Client: My target is the UPF0342 protein HMPREF9703_00954. The site is mostly helical, mixing hydrophobic side chains with many glutamines, and the binder is a nanobody.

Target sequence: MSVNIYDAANQLERDLRKTDQYKKLEEAFETLQKDDEAKALFDQFRLTQQTLQQKQMTGQEIGEDEAKQAQELSQKVGNNDVLSELIQAEQELGQMIEEINQIALKPIQELYQANQPKQPDLSVVPDEAENSEDN

Starting nanobody: EVQLVESGGGLVQAGGSLRLSCAASGFLIFSYLMDWYRQAPGKQRVVVASILLGGKTGYSNSVKGRFTISRDNAKNTVYLQMNSLKPEDTAVYYCAARQLFSIPGLNPAYWGQGTQVTVSS

Computed backbone of the complex, before any changes:
């Protein structure tokens, strides 16, 4: 009988909801919803990001005034305490998710490592091959 | 076209220093979380340094005190100053841009192609 890996995945989902990282993010969003100034900055930043990404995808240039306004908005976002807390909570939760992913992928990494060609001996570096100085 | 182009990698003896640069084109770095990742042979990429909106920085424990991330918004460039290098710092180093206010742990929006750093003993 094969193992049912999704029982473990479902338990991970339940346990994730109980982590300090998840609770911090949940609380940061609750605070955001009650702070009109922070919410307005959040919404404005998201719309600006979408506009800049669409211009990038279509090859349109970003005007000098538009870039200046986006930079000023980004500084306001970074200096707003509510949004700063949300950003930090996102980063901390994101780091936890990356660590979980590394754990889940470890057995696969081991298989590929065991089947890798031998690596060059990096203690001997040819003078002309090292980090091309022709930049 | 969107590009992140890393430079400044190479071979250095243990205890030495390198400065990596990551030049961005096609988007504006000040609207993103900018990260440096590294990938050692046979391992997954891991973040080693981040710079947030407002200029706040973060580091993994393995590099804290030795590496410094910075940015120059006018040049649209992120830097990683690496001091007191150790053989275990040997890796391909990648610059990445992550979008704010989206699901954490998803892939960065943009990746560079990487630059090799090799630290000999």
């Amino acid at each position: 009988m094969s193992v049912n890996i999704y029982d473990a995945a479902n338990q991970l989902e339940r346990d994730l909801r109980k982590t300090d990282q998840y609770k911090k993010l949940e609380e940061a969003f609750e605070t955001l919803q009650k702070d009109d100034e922070a919410k307005a900055l959040f919404d404005q930043f998201r719309l600006t990001q979408q506009t800049l990404q669409q211009k990038q995808m279509t090859g349109q240039e970003i005007g000098e005034d538009e870039a200046k306004q986006a930079q000023e908005l980004s500084q306001k976002v970074g200096n707003n305490d509510v949004l700063s807390e949300l950003i930090q909570a996102e980063q901390e939760l994101g780091q936890m998710i990356e660590e979980i992913n590394q754990i889940a992928l470890k057995p696969i990494q081991e298989l590929y490592q065991a089947n890798q060609p031998k690596q060059p001996d990096l203690s001997v570096v040819p003078d002309e091959a090292e980090n091309s100085e022709d930049n | 076209e969107v590009q992140l182009v890393e430079s400044g990698g190479g071979l250095v003896q243990a205890g030495g220093s390198l400065r990596l640069s990551c030049a961005a084109s096609g988007f504006l770095i000040f609207s993103y979380l900018m990260d440096w990742y590294r990938q050692a042979p046979g391992k997954q990429r891991v973040v080693v340094a981040s710079i947030l909106l407002g200029g706040k920085t973060g580091y993994s424990n393995s590099v804290k005190g030795r590496f410094t991330i910075s940015r120059d918004n006018a040049k649209n460039t992120v830097y990683l100053q690496m001091n007191s290098l150790k053989p275990e710092d040997t890796a391909v180093y990648y610059c990445a841009a992550r979008q704010l206010f989206s699901i954490p742990g998803l892939n960065p929006a943009y990746w560079g192609q990487g630059t090799q750093v090799t630290v000999s003993s």

How do the two meet?

Consultant: Every structure and outcome here is a computed prediction, unconfirmed by experiment. Numbering runs sequentially along each chain, with no antibody scheme. The binder's CDR1 loop lies against target A67, A70, Q71 and S74, while CDR2 and CDR3 meet around target F45, V77 and I87.

Client: Does L28I together with F101Y weaken or strengthen the grip on the target?

Consultant: It weakens the predicted grip, so the start remains the incumbent, the best design so far. Binder F101, in CDR3, nestles among target F42, F45, R46, V77, L83, L86 and I87. Tyrosine keeps the backbone hydrogen bond to target E90 but rests only against F29 and F42. In CDR1, I28 keeps target I62 and loses A67. The added hydroxyl may suit a greasy pocket poorly, though the two changes cannot be separated here.

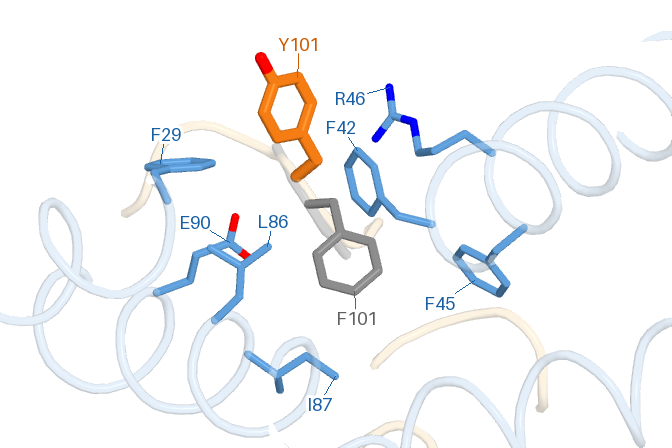
F101Y beside target F29, F42, F45, I87 and E90, with the old side chain gray, the new one orange and target residues blue. The close-ups each come from a single predicted structure, whose polar contacts are dashed; some don't hold up in repeat predictions, and the text doesn't count them.

Client: Relative to the incumbent, would L100M raise or lower binding?

Consultant: Neither; binding is expected to stay about the same. Methionine at this CDR3 position leans on target F45 and I87 just as leucine does, so either hydrophobic side chain seems adequate. Leucine stays.

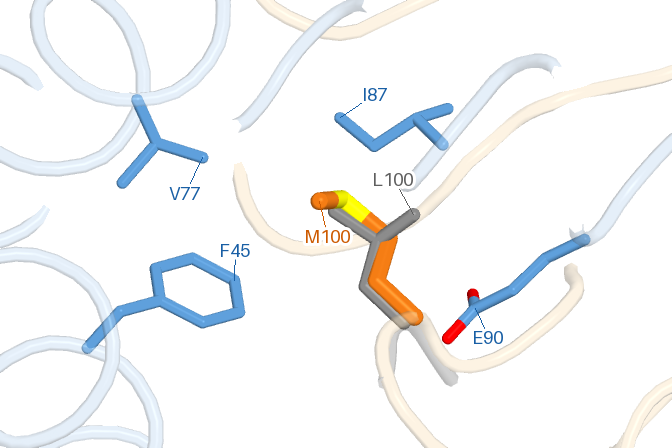
L100M beside target F45, V77, I87 and E90.

Client: Is the F27L variant a stronger or weaker binder than the incumbent?

Consultant: Neither, it is predicted to be about on par and is not kept. Both residues at this CDR1 position only graze target Q56, so removing the ring probably costs little contact.

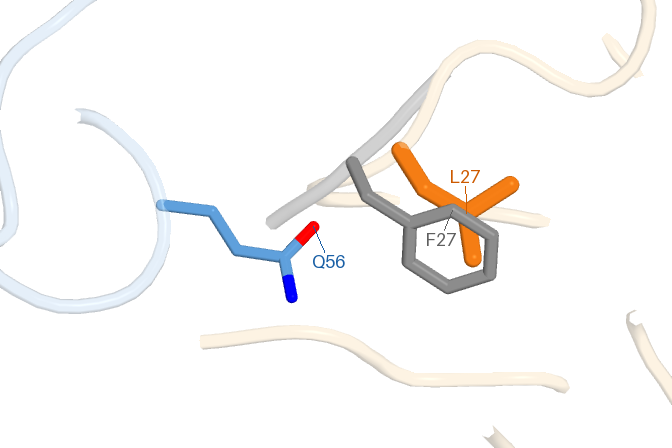
F27L near target Q56.

Client: Is the L28D version a better binder than the incumbent?

Consultant: No, they are modelled as on par, and leucine stays. Aspartate gives up the contacts with target I62 and A67, and binder S31 loses its backbone hydrogen bond to target Q49. That suggests the hydrophobic contact at position 28 contributes little.

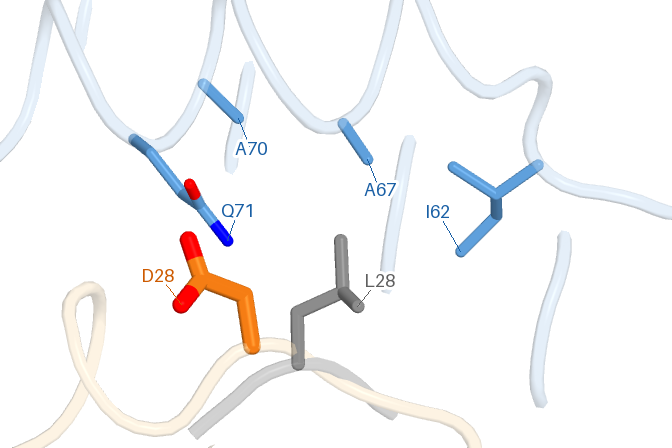
L28D with target I62, A67, A70 and Q71.

Client: Is F30R plus Y32I good or bad news for binding?

Consultant: Bad news: predicted binding suffers, and both CDR1 changes are dropped. Binder F30 lies across target A67, A70 and Q71 with a backbone hydrogen bond to S74, whereas arginine only skims that helix. Isoleucine has no hydroxyl to replace the bond from binder Y32 to target Q53. The nanobody shifts, and its S31 loses hydrogen bonds to target Q49 and S74. New contacts, including a salt bridge from binder R45 to target E98, apparently fail to compensate. Neither change can be blamed alone.

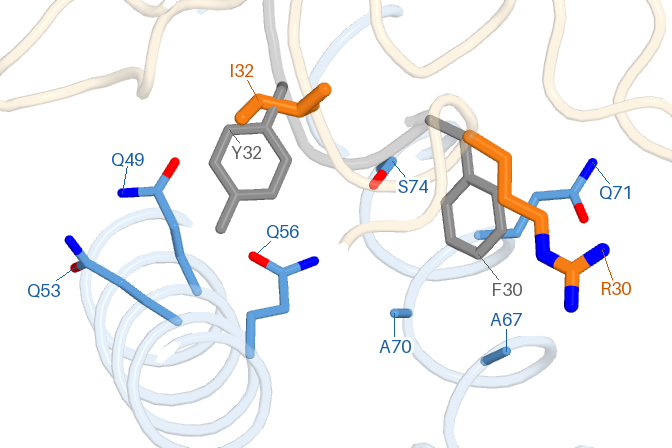
F30R and Y32I with target Q53, A67, A70, Q71 and S74.

Client: Does L28T weaken or strengthen the grip?

Consultant: Neither, the computed grip is essentially unchanged, so the incumbent stands. Threonine leaves target I62 and A67 and just brushes L52 and Q56. Binder Q99 gains a hydrogen bond to target Q49 while binder S31 loses one to target S74. Again, leucine's contacts look dispensable.

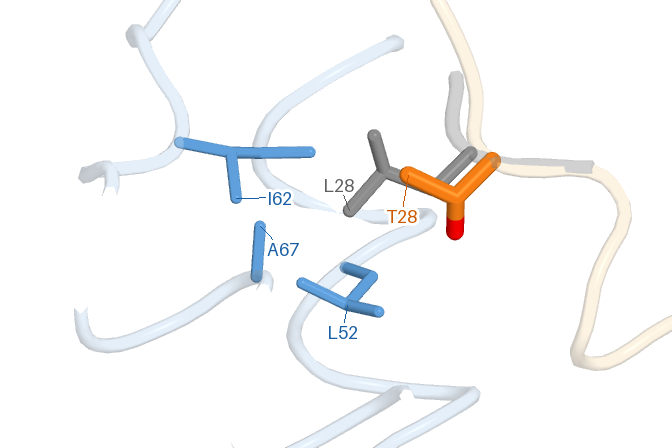
L28T with target L52, I62 and A67.

Client: Would L53D with F101R be expected to raise or lower binding?

Consultant: Lower it, most likely by a lot, and the pair is discarded. Binder L53, in CDR2, sits against target F45, S74 and V77, adjoining the pocket that binder F101 fills. The variant cannot be placed reliably on the target, so its contacts are unknown. A plausible cause is the cost of stripping water from charged groups to bury them on a hydrophobic surface.

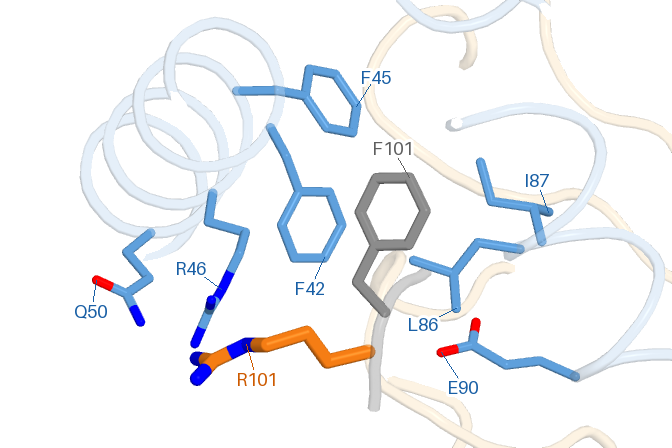
F101R with target F42, F45, R46, L86, I87 and E90.

Client: Is the F30S variant stronger or weaker than the incumbent?

Consultant: Stronger, by prediction, and it becomes the incumbent. Serine loses the ring's contacts with target A67 and A70 but keeps Q71 and the backbone hydrogen bond to S74. In the binder's framework, N73 gains a backbone hydrogen bond to target Q71, while binder Y37 loses its bond to target E98. A small side chain may let this region settle more comfortably against the helix.

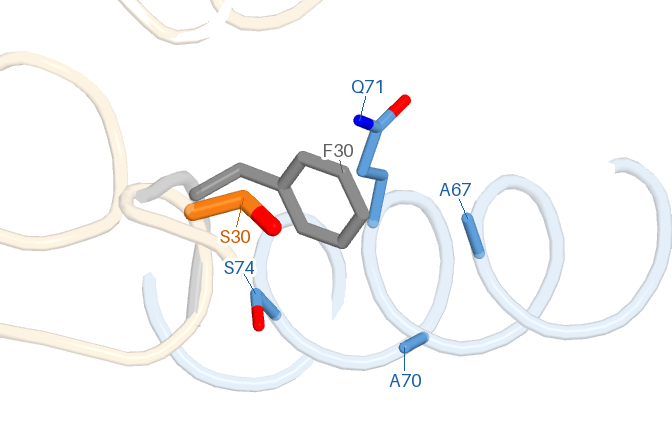
F30S beside target A67, A70, Q71 and S74.

Client: Is the version with L28Y and S31H a better binder than the incumbent?

Consultant: No, it is predicted to be poorer, and neither change stays. In the incumbent, binder L28 touches target A67 and binder S31 touches target F45. Tyrosine adds target I62, and histidine adds T48, Q49 and A70. However, the hydrogen bonds from binder N73 to target Q71 and binder Q44 to target Q109 disappear. The rings may gain local contact at the expense of the wider fit, but their separate effects are unknown.

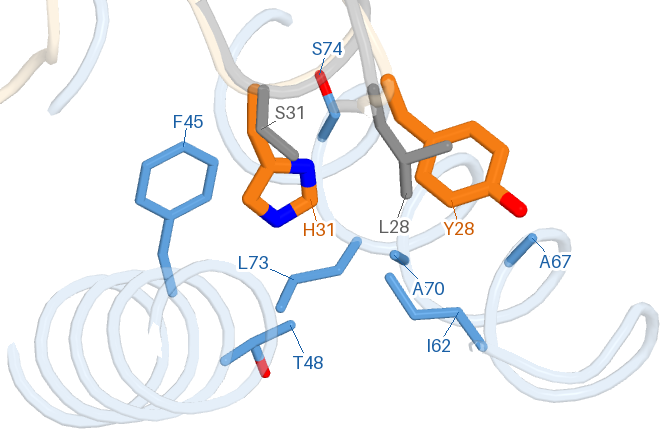
S31H and L28Y with target F45, T48, I62, A67 and A70.

Client: Is S31M good or bad news for binding?

Consultant: Good news: modelled binding rises, and S31M joins F30S in the incumbent. Where serine meets only target F45, methionine also reaches T48, Q49, L52 and A70. Its flexible, nonpolar chain probably fills space that serine leaves empty. Elsewhere, binder L33 meets target Q91, and target E98 gains a hydrogen bond from binder Y37 and a salt bridge from binder R98.

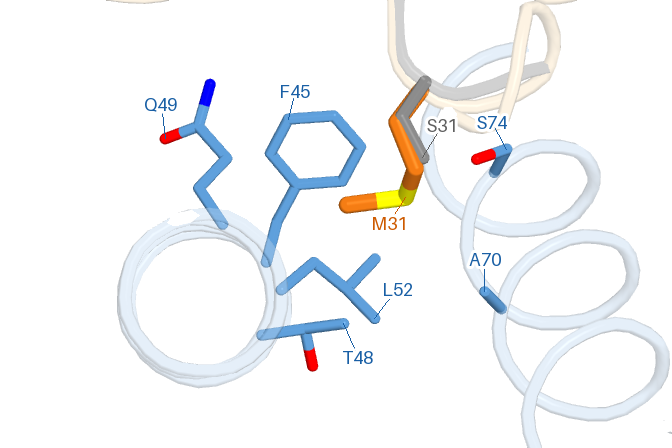
S31M among target F45, T48, Q49, L52 and A70.

Client: Does S102T weaken or strengthen the grip?

Consultant: Neither, the predicted grip is much the same, and serine stays. Either residue at this CDR3 position hardly reaches target E90, so the extra methyl group seems to have nothing to engage.

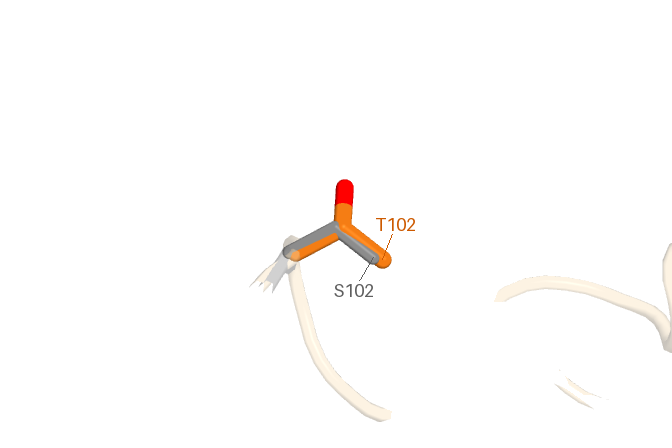
S102T, with no target residue close enough to be drawn.

Client: Relative to the incumbent, would R98N with F101N raise or lower binding?

Consultant: The pair is expected to lower it and is not kept. Binder N98, in CDR3, lacks the charge for arginine's salt bridge to target E98. Binder N101 retains the backbone bond to target E90, but of the pocket lining it touches only F42. The nanobody moves, and its R45 pairs with target E98 instead. An underfilled pocket is a reasonable explanation, though this variant does not isolate it.

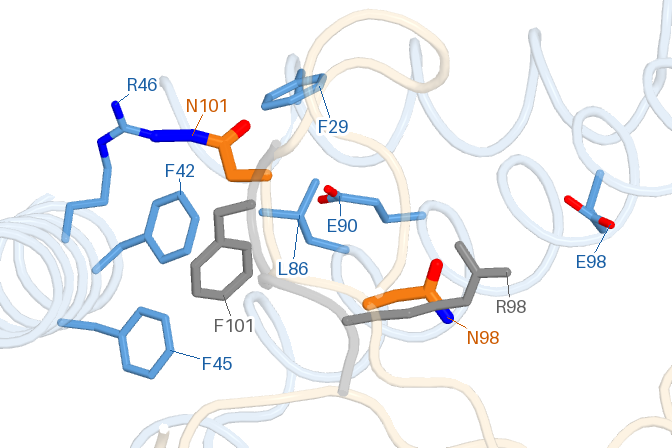
F101N and R98N with target F42, F45, R46, E90 and E98.

Client: Is the Y110L variant a stronger or weaker binder?

Consultant: Neither, it is computed to be about level with the incumbent, which stands. Leucine loses this CDR3 tyrosine's hydrogen bond and contact with target Q56. Other contacts rearrange: binder S50 gains a hydrogen bond to target Q95, for example, and binder Q44 lets go of target Q109. Either the tyrosine matters little or the gains offset its loss.

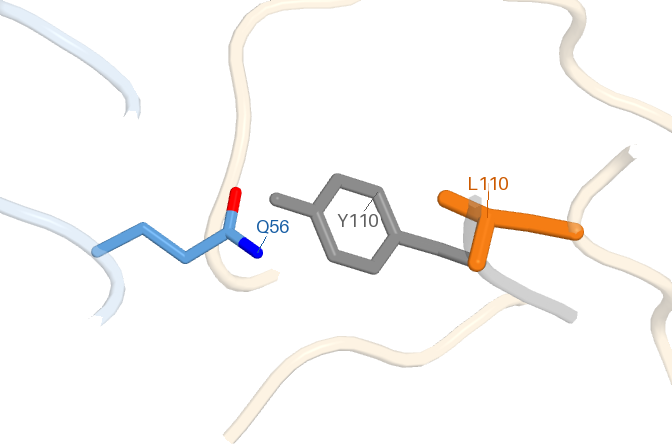
Y110L near target Q56.

Client: Is the version with M31T and G54D a better binder?

Consultant: No, it is modelled as poorer, and both are dropped. Threonine keeps target F45 but loses methionine's reach to T48, Q49, L52 and A70. In CDR2, D54 rests on target G78, which glycine scarcely meets, and binder L53 loses target I87. Shortening residue 31 plausibly undoes the earlier gain, but the new charge may contribute too.

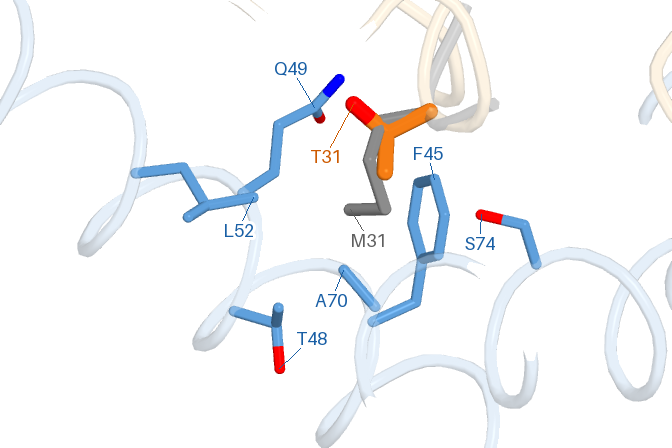
M31T among target F45, T48, Q49, L52 and A70.

Client: Is L53W good or bad news for binding?

Consultant: Bad news: computed binding suffers, so leucine stays. Tryptophan keeps leucine's contacts with target F45, S74, V77 and I87 and adds a hydrogen bond to the S74 backbone, so the local contacts do not explain the result. Farther away, binder L33, Y37 and Q44 lose interactions with target Q91, E98 and Q109, respectively. The bulky ring may disturb how the rest of the nanobody sits.

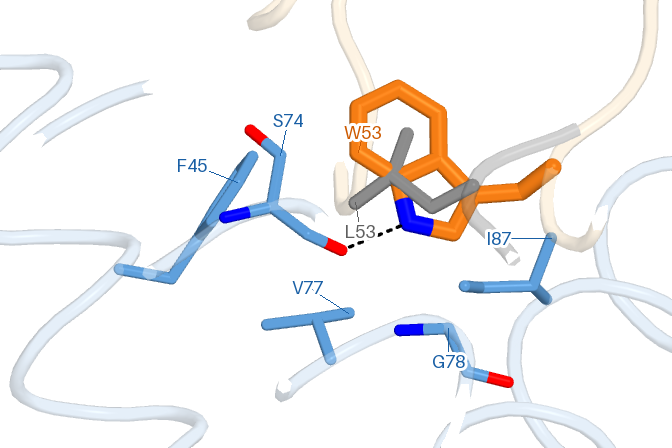
L53W beside target F45, S74, V77, G78 and I87.

Client: Does L100P with N107G weaken or strengthen the grip?

Consultant: It strengthens the predicted grip, and both CDR3 changes enter the incumbent. Proline preserves leucine's contacts with target F45 and I87 and its backbone hydrogen bond to Q49. Binder residue 107 has no lasting target contact before or after. Binder F101 picks up target L83, while binder L53 loses target S74 and binder Y37 and R98 release target E98. Proline restricts a backbone and glycine frees it, so the loop may adopt its bound shape more easily. Neither change earns the credit alone.

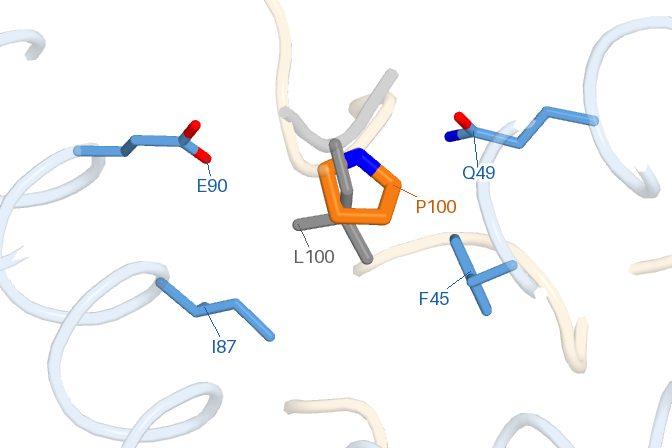
L100P beside target F45, Q49, I87 and E90.

Client: Would S50I be expected to raise or lower binding?

Consultant: Neither; predicted binding is about unchanged, and serine stays. Isoleucine in CDR2 turns a glancing contact with target Q91 into a closer one, and binder R98 gains a hydrogen bond to that glutamine. Laying a hydrophobic group on a polar side chain may simply offer little.

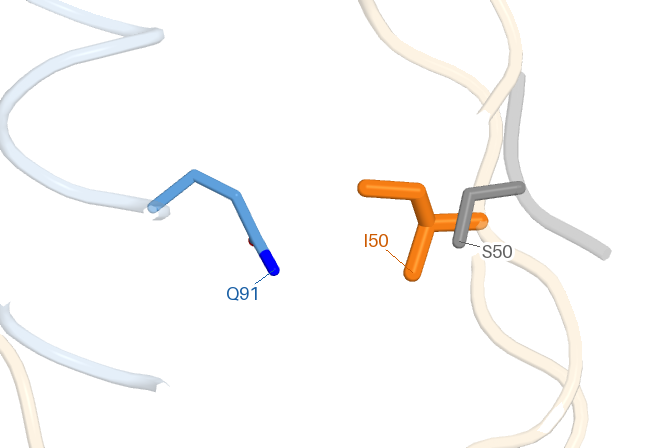
S50I beside target Q91.

Client: Is the S102K variant stronger or weaker than the incumbent?

Consultant: Neither, it is modelled as about on par and is not adopted. Serine grazes target E90, whereas lysine brings its positive charge near target R46. Like charges repel, but a flexible lysine may stay hydrated enough to soften the cost.

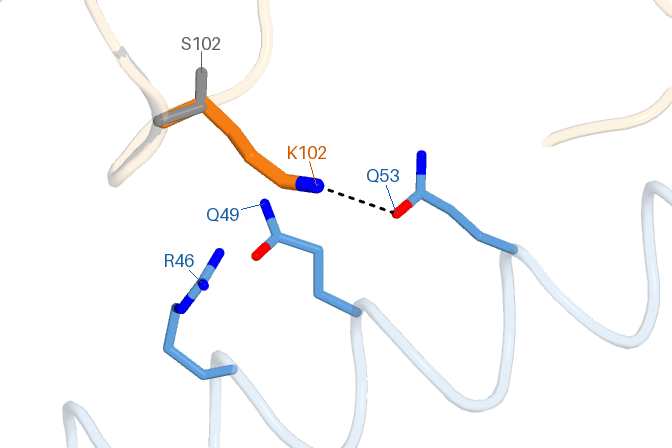
S102K near target R46, Q49 and Q53.

Client: Which design comes out best overall?

Consultant: The one carrying F30S, S31M, L100P and N107G. It is predicted to bind far better than the start, with a confidently modelled interface.

Its sequence: EVQLVESGGGLVQAGGSLRLSCAASGFLISMYLMDWYRQAPGKQRVVVASILLGGKTGYSNSVKGRFTISRDNAKNTVYLQMNSLKPEDTAVYYCAARQPFSIPGLGPAYWGQGTQVTVSS

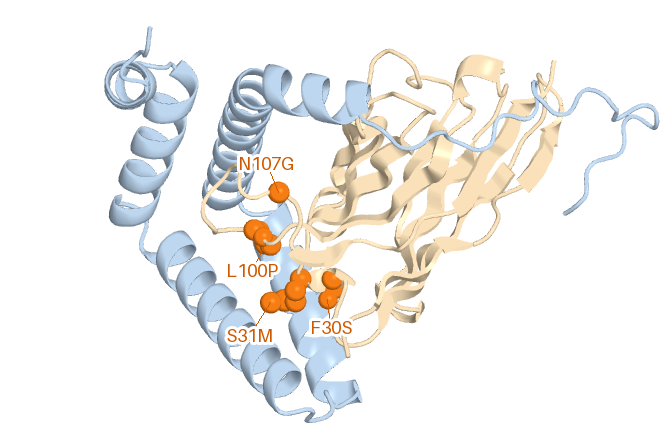
The whole final complex, target pale blue and binder pale orange, with side chains that differ from the start as orange spheres.

Client: What does this target want from a binder?

Consultant: The predictions favor a hydrophobic core around target F45, V77 and I87, with binder F101 in the pocket and binder L53 alongside. In CDR1 they favor a small serine at 30 and a long, flexible methionine at 31, reaching toward target T48, L52 and A70. In CDR3 they favor proline at 100 together with glycine at 107. Backbone hydrogen bonds to target Q49, S74 and E90 accompany this core.

Binder positions 27, 28, 50, 102 and 110 tolerate the single changes tried, without predicted gain. The predictions argue against tryptophan's bulk at 53. They also disfavor charge at 53, polar or charged replacements at 101, and histidine or threonine at 31, although that evidence comes from paired changes, as does the warning against R30 with I32. Added local contact alone does not ensure better predicted binding, so judge each side chain by how the whole interface fits.